# Reshaping a helical minibinder against a bacterial DUF4258 protein

The binder covers a patch of a bacterial DUF4258 domain-containing protein where a strand rich in aromatic residues runs between loops and helices. The patch offers hydrophobic side chains alongside backbone groups available for hydrogen bonds. All structures here are computed rather than measured, so read every effect on binding as a prediction.

Target sequence: MNLEQVQELVREGKYFYYTHALTEAKKDGVEPEDIIAVILTGEIIEEYPERKRLLIYGRMANNLPLHVVCDYSAESLVIIPTVYIPDRRLWVRFRIRKPLRGEGRK

Starting binder sequence: QLSKADKKFLDSIEKIIIKFAKHSPYAEKIIQKMQKLYNNMLTAGSVSPEQRERMRKLVQELIAIEAKAQAQQ

The predicted pose of the binder on its target:
């Protein structure tokens, strides 16, 4: 499933948050409307085809970055298992995953 | 601000929605009603007795449709 297909399902209201994902997002001041807006206007920065998942990056109205995982394994519904504000120490410009420092290097 | 009982209820509904959304295309309309009601309760942070009863009826409808589909195979 491509980004346009995911976005169309979301526009139709055919999406579902994991309880934990939305609960944790609210602790960071991220509202459901912020999550939906990022899916609809953002870009794919990583793809996980074996798990049928996409990682979407975008900016919220307050200009903070947001990462939203979209699971398209259910053809009629987009599942949202994970939402977080990316850590600048782990991501170059919040879009490119950094290698773990010291892991496997020496 | 969900109570412990409300959180347990929503967790059980979450599992049902995920299971049937992935495996039951003929139950699509019921699943959509369930996910909309679930999303409303989760985002509001509360579960009313009326919402619990409405969700229970939807689960009963879902089970009935699955049983009919299996009987016709």
């Amino acid at each position: 499933m491509n980004l346009e297909q995911v976005q169309e399902l979301v526009r139709e209201g055919k999406y579902f948050y994991y309880t934990h994902a939305l609960t944790e997002a609210k602790k960071d001041g991220v509202e459901p409307e912020d999550i939906i807006a990022v899916i609809l206007t953002g870009e794919i920065i990583e793809e996980y085809p074996e798990r049928k998942r996409l990682l979407i990056y975008g900016r919220m109205a307050n200009n903070l970055p947001l990462h939203v995982v979209c699971d398209y394994s259910a053809e009629s519904l987009v599942i949202i298992p994970t939402v977080y504000i990316p850590d600048r120490r782990l991501w170059v410009r919040f879009r490119i995953r950094k290698p773990l420092r010291g892991e496997g290097r020496k | 601000q969900l109570s412990k009982a409300d959180k347990k209820f929503l967790d059980s509904i979450e599992k049902i929605i995920i299971k049937f959304a992935k495996h039951s295309p003929y139950a699509e309309k019921i699943i959509q009603k369930m996910q909309k009601l679930y999303n409303n309760m989760l985002t509001a942070g509360s579960v009313s007795p009326e919402q619990r009863e409405r969700m229970r009826k939807l689960v009963q409808e879902l089970i009935a449709i699955e049983a009919k589909a299996q009987a016709q195979q």

The binder has 73 residues and meets the target with its first two helices. Helix 1 lies against target F16, Y18, T19, S73 and A74. Helix 2 follows the target's Y15–Y17 strand and continues toward its L22, K26 and P32. Each round makes substitutions in the working design, the best so far, and is compared with it.

## Round 1: E28Y

Binder E28, in helix 2, only grazes target K14 and S76. Tyrosine here is predicted to leave the stability of the complex essentially unchanged. It hydrogen-bonds to target S76 and rests against S76 and L77, but binder Q35 and Y38 lose some contacts, which may offset the gain. E28 stays.

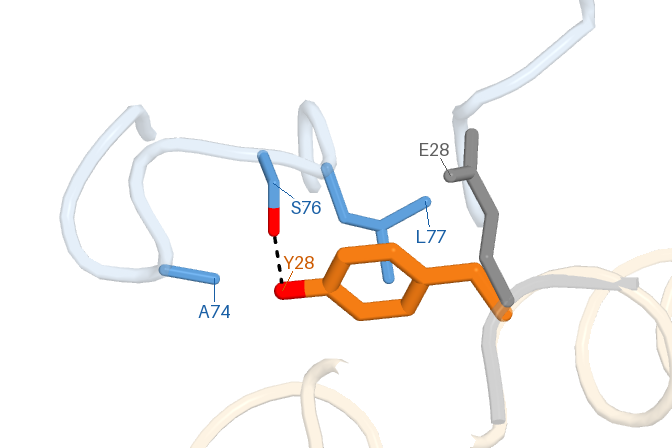
E28Y near target S76 and L77, with the old binder overlaid on the new pose; in the close-ups, old side chains are gray, new ones orange and target residues blue. Only one of the repeated predictions is pictured each time, with dashes for its possible hydrogen bonds; some don't hold up in repeat predictions, and the text doesn't count them.

## Round 2: I17L

In helix 1, binder I17 leans on the ring of target F16. Its replacement by leucine is predicted to stabilize the complex strongly, and I17L enters the working design.

Leucine touches the same ring. Elsewhere, binder A21 now meets target L77 and binder N39 meets F16, while binder E14 leaves F16. Leucine branches farther from the backbone than isoleucine and suits a helix better, so it may let both helices settle more snugly around the ring.

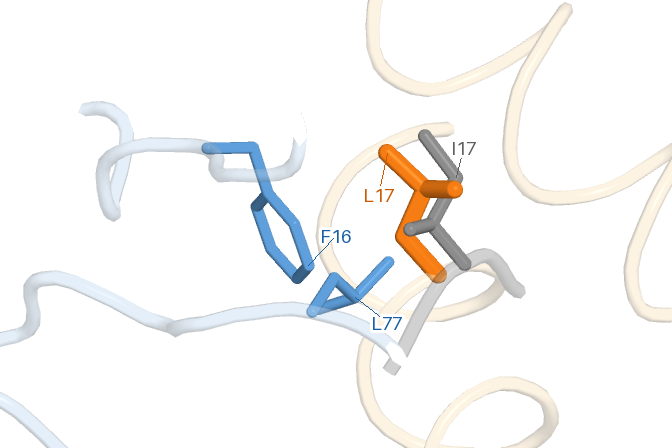
I17L with target F16 and L77.

## Round 3: Q35A

Binder Q35, in helix 2, hydrogen-bonds to the backbone of target G13 and Y15 and touches K14, F16 and L77. Cutting it back to alanine is predicted to stabilize the complex, and Q35A is carried forward.

Alanine keeps only the F16 contact, but its neighbors gain: binder Q32 meets target K14 and bonds to the S76 backbone, and binder K36 reaches target G13. A small side chain probably lets the helix sit closer, which can be worth more than one residue's hydrogen bonds.

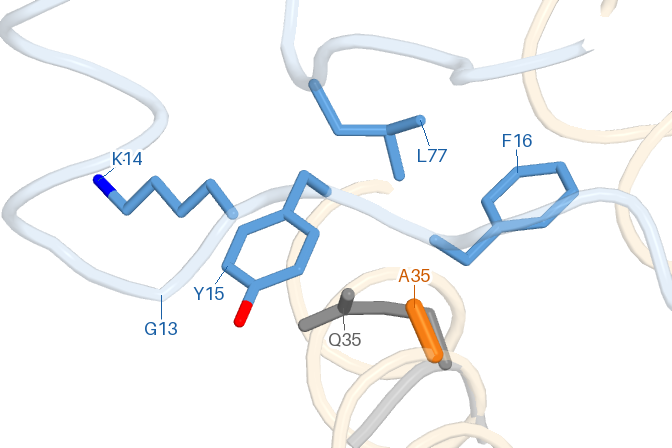
Q35A with target G13, K14, Y15, F16 and L77.

## Round 4: K36R

Binder K36 rests against target G13, in a loop. With arginine, no appreciable change in stability is predicted. R36 exchanges that contact for a hydrogen bond to the backbone of target E12, perhaps too exposed to water to add much. The working design keeps lysine.

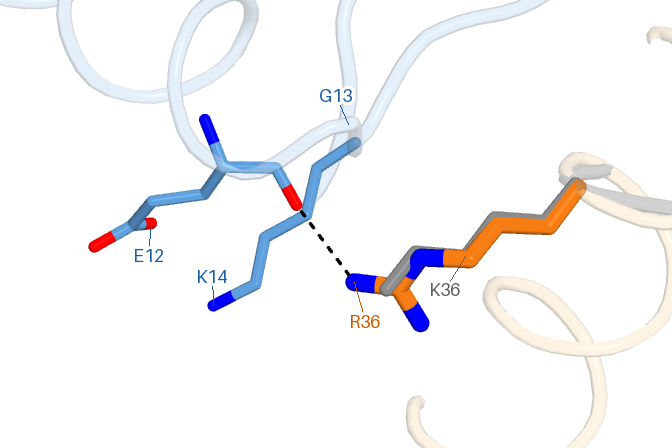
K36R with target E12, G13 and K14.

## Round 5: A35N

The methyl group of binder A35 touches target F16. Asparagine is predicted to destabilize the complex severely, so alanine remains.

N35 keeps the F16 contact and bonds to the backbone of target Y15. However, binder N39 loses both its backbone bond and its packing with target Y17, and binder K36 leaves G13. Since glutamine also fares worse than alanine, a larger polar group here seems to disturb how the helix meets the strand.

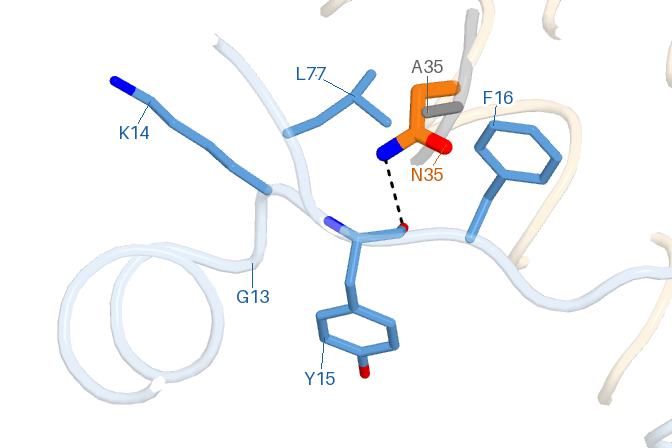
A35N with target G13, Y15, F16 and L77.

## Round 6: K36L

Leucine now replaces binder K36, the residue touching target G13. The complex is predicted to be about as stable as before, and the substitution is not kept. L36 has no consistent partner on the target. With lysine, arginine and leucine performing alike, this position appears to contribute little.

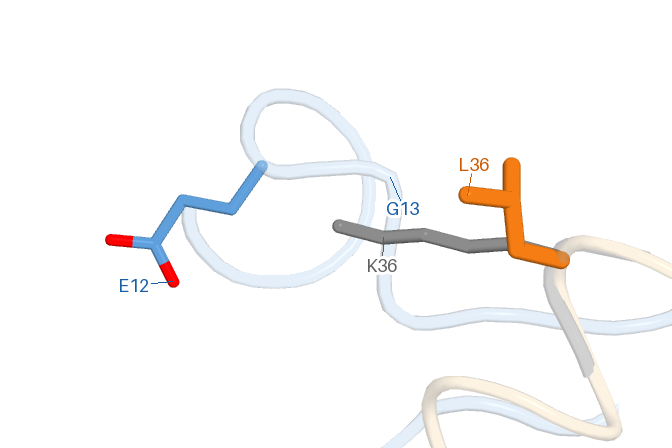
K36L with target E12 and G13.

## Round 7: E14D/E28L

Binder E14 lies against target Y18 and bonds to the T19 backbone, while binder E28 touches target S76. Together, the substitutions are predicted to destabilize the complex greatly, and both are dropped.

D14 hydrogen-bonds to T19 but no longer reaches Y18, and L28 still touches S76. Binder N39 again loses its bond to the target Y17 backbone. The shorter aspartate may pull the interface out of alignment, although its effect cannot be separated from the leucine's.

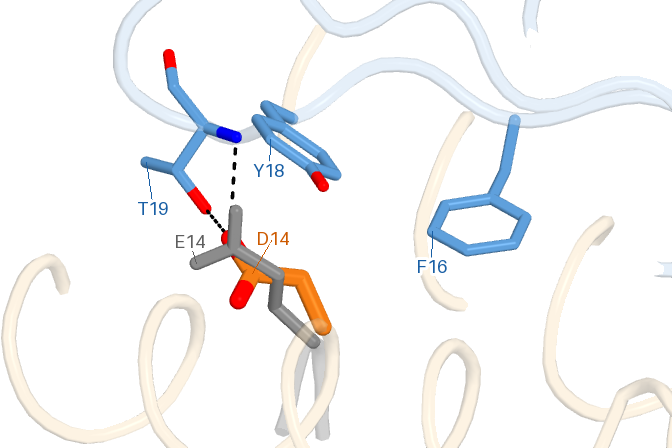
E14D with target F16, Y18 and T19.

## Round 8: D11N

Binder D11, in helix 1, makes only glancing contact with target T19. The prediction for its uncharged counterpart, asparagine, is no real shift in stability. N11 hydrogen-bonds to T19, but at this edge of the interface the bond may simply replace one with water. D11 is retained.

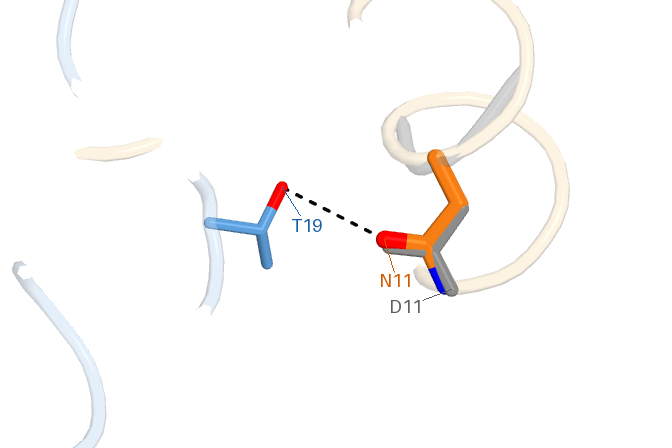
D11N with target T19.

## Round 9: Y38A/L42I

Binder Y38 sits against target F16 and hydrogen-bonds to T19 and to the backbone of Y17 and T19. One turn along, binder L42 contacts target T19 and L22. This pair of substitutions is predicted to destabilize the complex sharply and is discarded.

A38 makes no lasting contact, and I42 shifts toward target P32 while keeping L22. Binder A35 and N39 both leave F16, and N39 loses its Y17 backbone bond. Removing the tyrosine's ring and hydroxyl is the likelier cause, but L42I may share the blame.

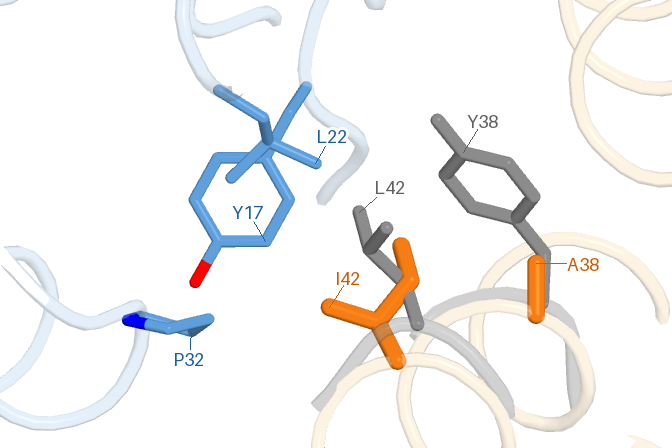
Y38A/L42I with target Y17, L22 and P32, the old binder overlaid on the new pose.

## Round 10: L17R/Q32W

Binder L17 contacts target F16, and binder Q32 touches target K14 and bonds to the S76 backbone. A large destabilization of the complex is predicted for the double substitution, which is set aside.

The variant cannot be placed reliably on the target, so its contacts offer no explanation. Arginine would bring charge into a hydrophobic spot, and tryptophan could crowd the target's loops; either might be responsible.

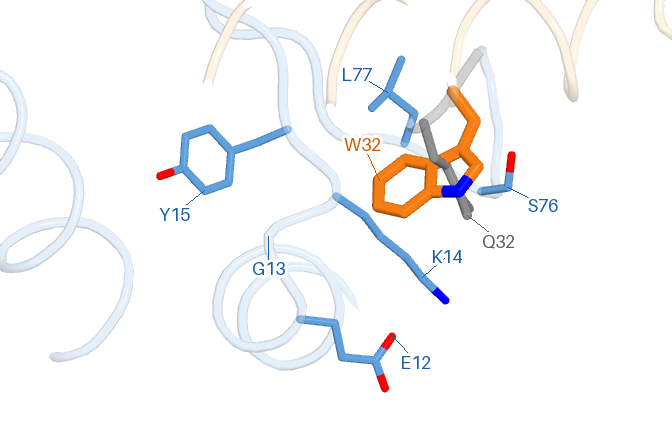
Q32W with target G13, K14, S76 and L77.

## Round 11: I18T/T43I

Binder I18 lies against target F16 and Y18. Binder T43 touches target L22 and P32 and makes a backbone hydrogen bond with K26. The combination is predicted to stabilize the complex, and both substitutions join the working design.

T18 only skims the aromatic rings. I43 keeps the K26 bond and the P32 contact, and binder L42 gains its own backbone bond with K26. A more hydrophobic residue beside the proline may seat this end of helix 2 better, but the contacts explain little, and neither substitution can be credited alone.

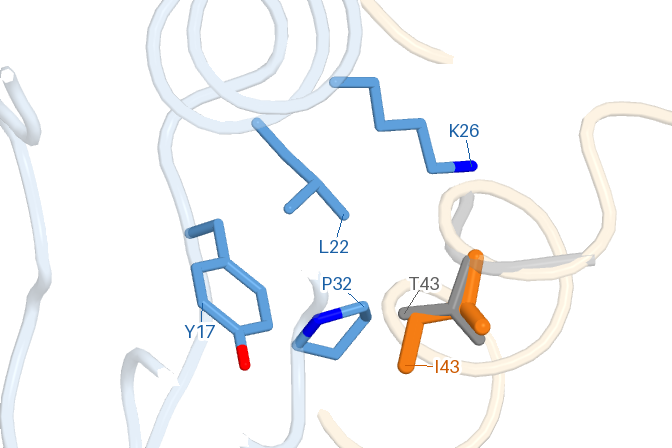
T43I with target L22, K26 and P32.

## Round 12: E14Q/E50A

Binder E14 touches target Y18 and bonds to T19, including its backbone; binder E50, in helix 3, has no regular contact with the target. Predicted stability holds roughly level, and neither substitution is adopted. Q14 reproduces the glutamate's contacts, plausibly because it has the same reach, and A50 stays clear of the target.

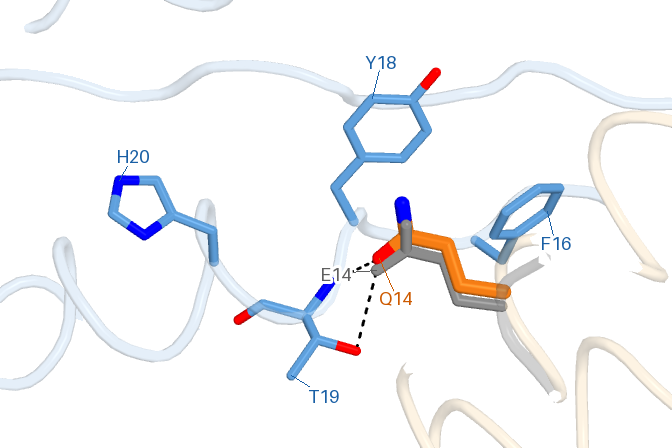
E14Q with target F16, Y18, T19 and H20.

## Round 13: K22R/E50A

Binder K22 touches target S73, and its substitution is paired with that of the noncontacting binder E50. The pair is predicted neither to stabilize nor to destabilize the complex appreciably, so the working design stands.

R22 forms a salt bridge with target D71, bonds to S73 and touches A74. It also approaches the positively charged target R53, and that repulsion may cancel the benefit. A50 again contacts nothing consistently.

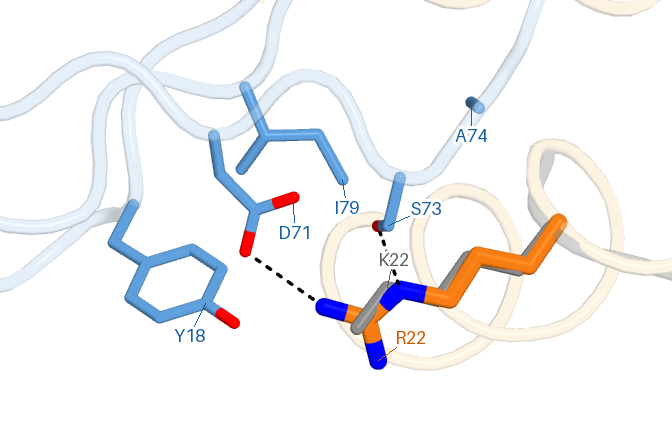
K22R with target D71, S73 and A74.

## Round 14: Y38N/L42F

Binder Y38 spans target F16, Y17 and T19, while binder L42 touches target T19 and L22 and has a backbone bond with K26. Changing both is predicted to destabilize the complex markedly, and the variant goes no further.

N38 hardly reaches F16 or Y17 and makes none of the tyrosine's hydrogen bonds. F42 still contacts T19 and L22, but binder positions 42 and 43 both lose their K26 bonds. As in round 9, the missing tyrosine is a likely cause, confounded by the change at 42.

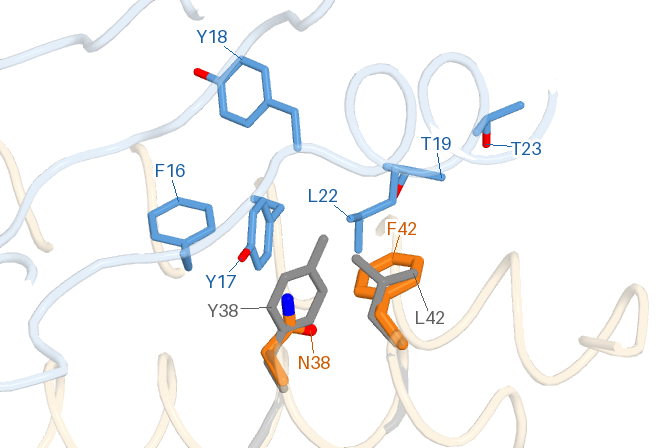
Y38N/L42F with target F16, Y17, T19 and L22.

## Round 15: E14Q

This time binder E14, the partner of target Y18 and T19, is changed alone. Glutamine has a negligible predicted effect on stability and is not kept. All the glutamate's contacts persist, suggesting that the negative charge is dispensable when length and hydrogen bonding are preserved.

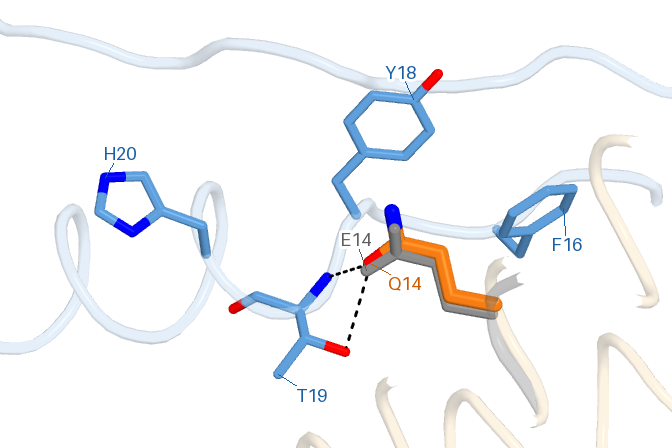
E14Q on its own, with target Y18 and T19.

## Round 16: N39P

Binder N39 hydrogen-bonds to the backbone of target Y15 and Y17 and nestles against F16 and Y17. Proline is predicted to destabilize the complex drastically, so asparagine stays.

The model finds no dependable binding arrangement. Proline lacks the side-chain amide that bonds to the strand, and it tends to kink helices, so it probably harms both the contact and the structure supporting it.

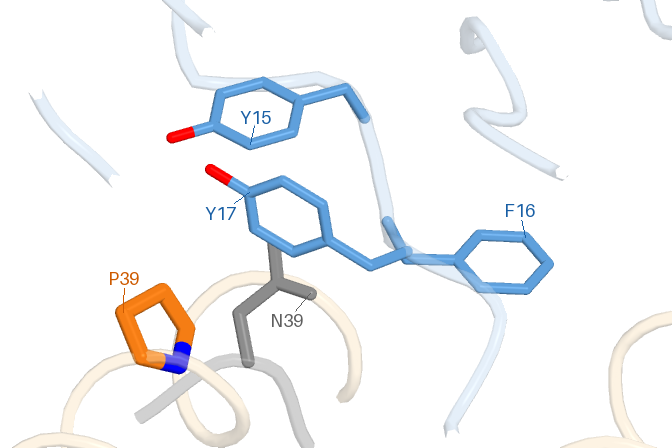
N39P with target Y15, F16 and Y17, the variant overlaid on the earlier design's pose.

## Round 17: I43D

Binder I43 touches target P32 and has a backbone bond with K26. For aspartate, predicted stability is much the same, and isoleucine is retained.

D43 keeps both interactions and adds a salt bridge to K26. It also sits near the negative target E31, and binder L42 loses its K26 bond. These effects may balance, and hydrophobicity is evidently not required here.

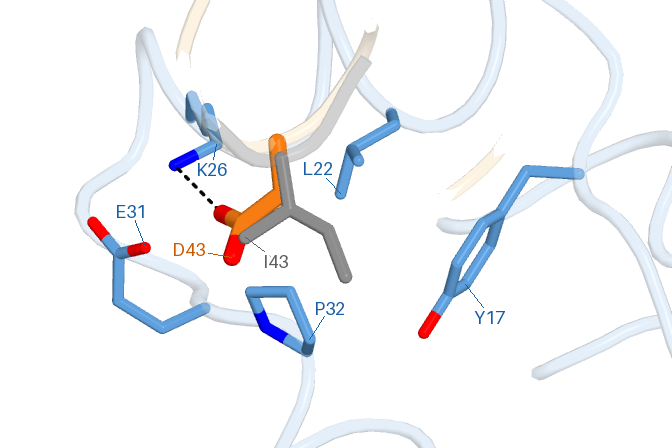
I43D with target K26, E31 and P32.

## Round 18: L17Y

Binder L17, against target F16, is exchanged for tyrosine. The substitution is predicted to destabilize the complex heavily and is rejected.

No trustworthy bound structure emerges, so the reason is uncertain. Tyrosine may be too bulky and polar for this space. Given that even isoleucine fares much worse than leucine, the site appears to demand a particular shape.

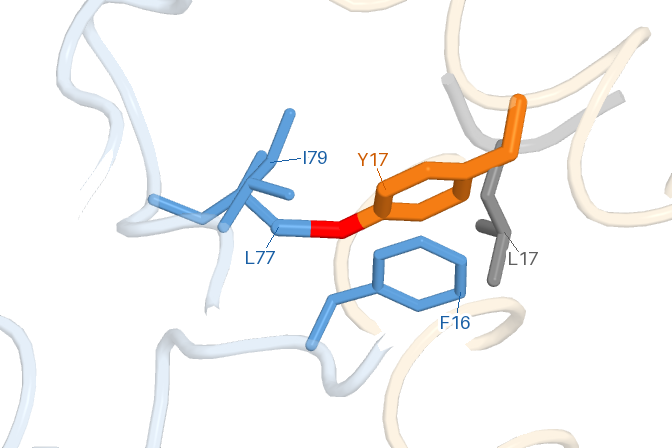
L17Y with target F16, L77 and I79.

## Round 19: I31V/K33R

In helix 2, binder I31 just brushes target L77, and binder K33 has no persistent target contact. These conservative substitutions leave predicted stability about where it was, and neither is taken up. V31 remains marginal to L77 and R33 finds no partner, which probably explains the lack of effect.

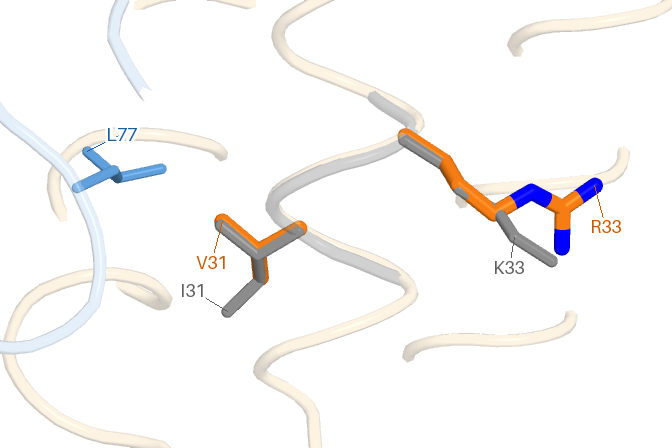
I31V/K33R with target L77.

## The resulting design

The best design overall carries I17L/I18T/Q35A/T43I. Its complex is predicted to be far more stable than the starting one, and its interface is modeled with confidence.

Final binder sequence: QLSKADKKFLDSIEKILTKFAKHSPYAEKIIQKMAKLYNNMLIAGSVSPEQRERMRKLVQELIAIEAKAQAQQ

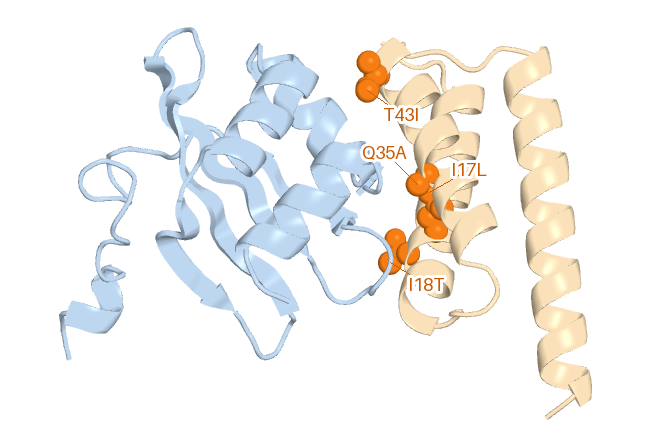
The whole final complex, with the target in pale blue, the binder in pale orange and the side chains that differ from the start as orange spheres.

## What this target wants from a binder

The predictions favor a close fit around target F16, supplied by binder positions 17, 35, 38 and 39. Leucine is preferred at 17 over isoleucine or tyrosine. Position 35 does best with alanine, even though larger amides make more hydrogen bonds. Asparagine at 39 bonds to the backbone of the target's strand, and proline should be avoided there. Tyrosine at 38 combines aromatic packing with bonds to target Y17 and T19; it looks worth preserving along with binder L42, although the two were only changed together.

Around this core, the models favor a polar side chain at binder position 14, glutamate or glutamine, long enough to reach both target Y18 and T19. T18 and I43 are favored as a pair, and position 43, beside target K26 and P32, also accepts aspartate. Extra hydrogen bonds or salt bridges from binder positions 11, 22, 28 and 36 bring no clear predicted gain. Above all, avoid substitutions that loosen the fit around target F16 or pull binder N39 away from the strand.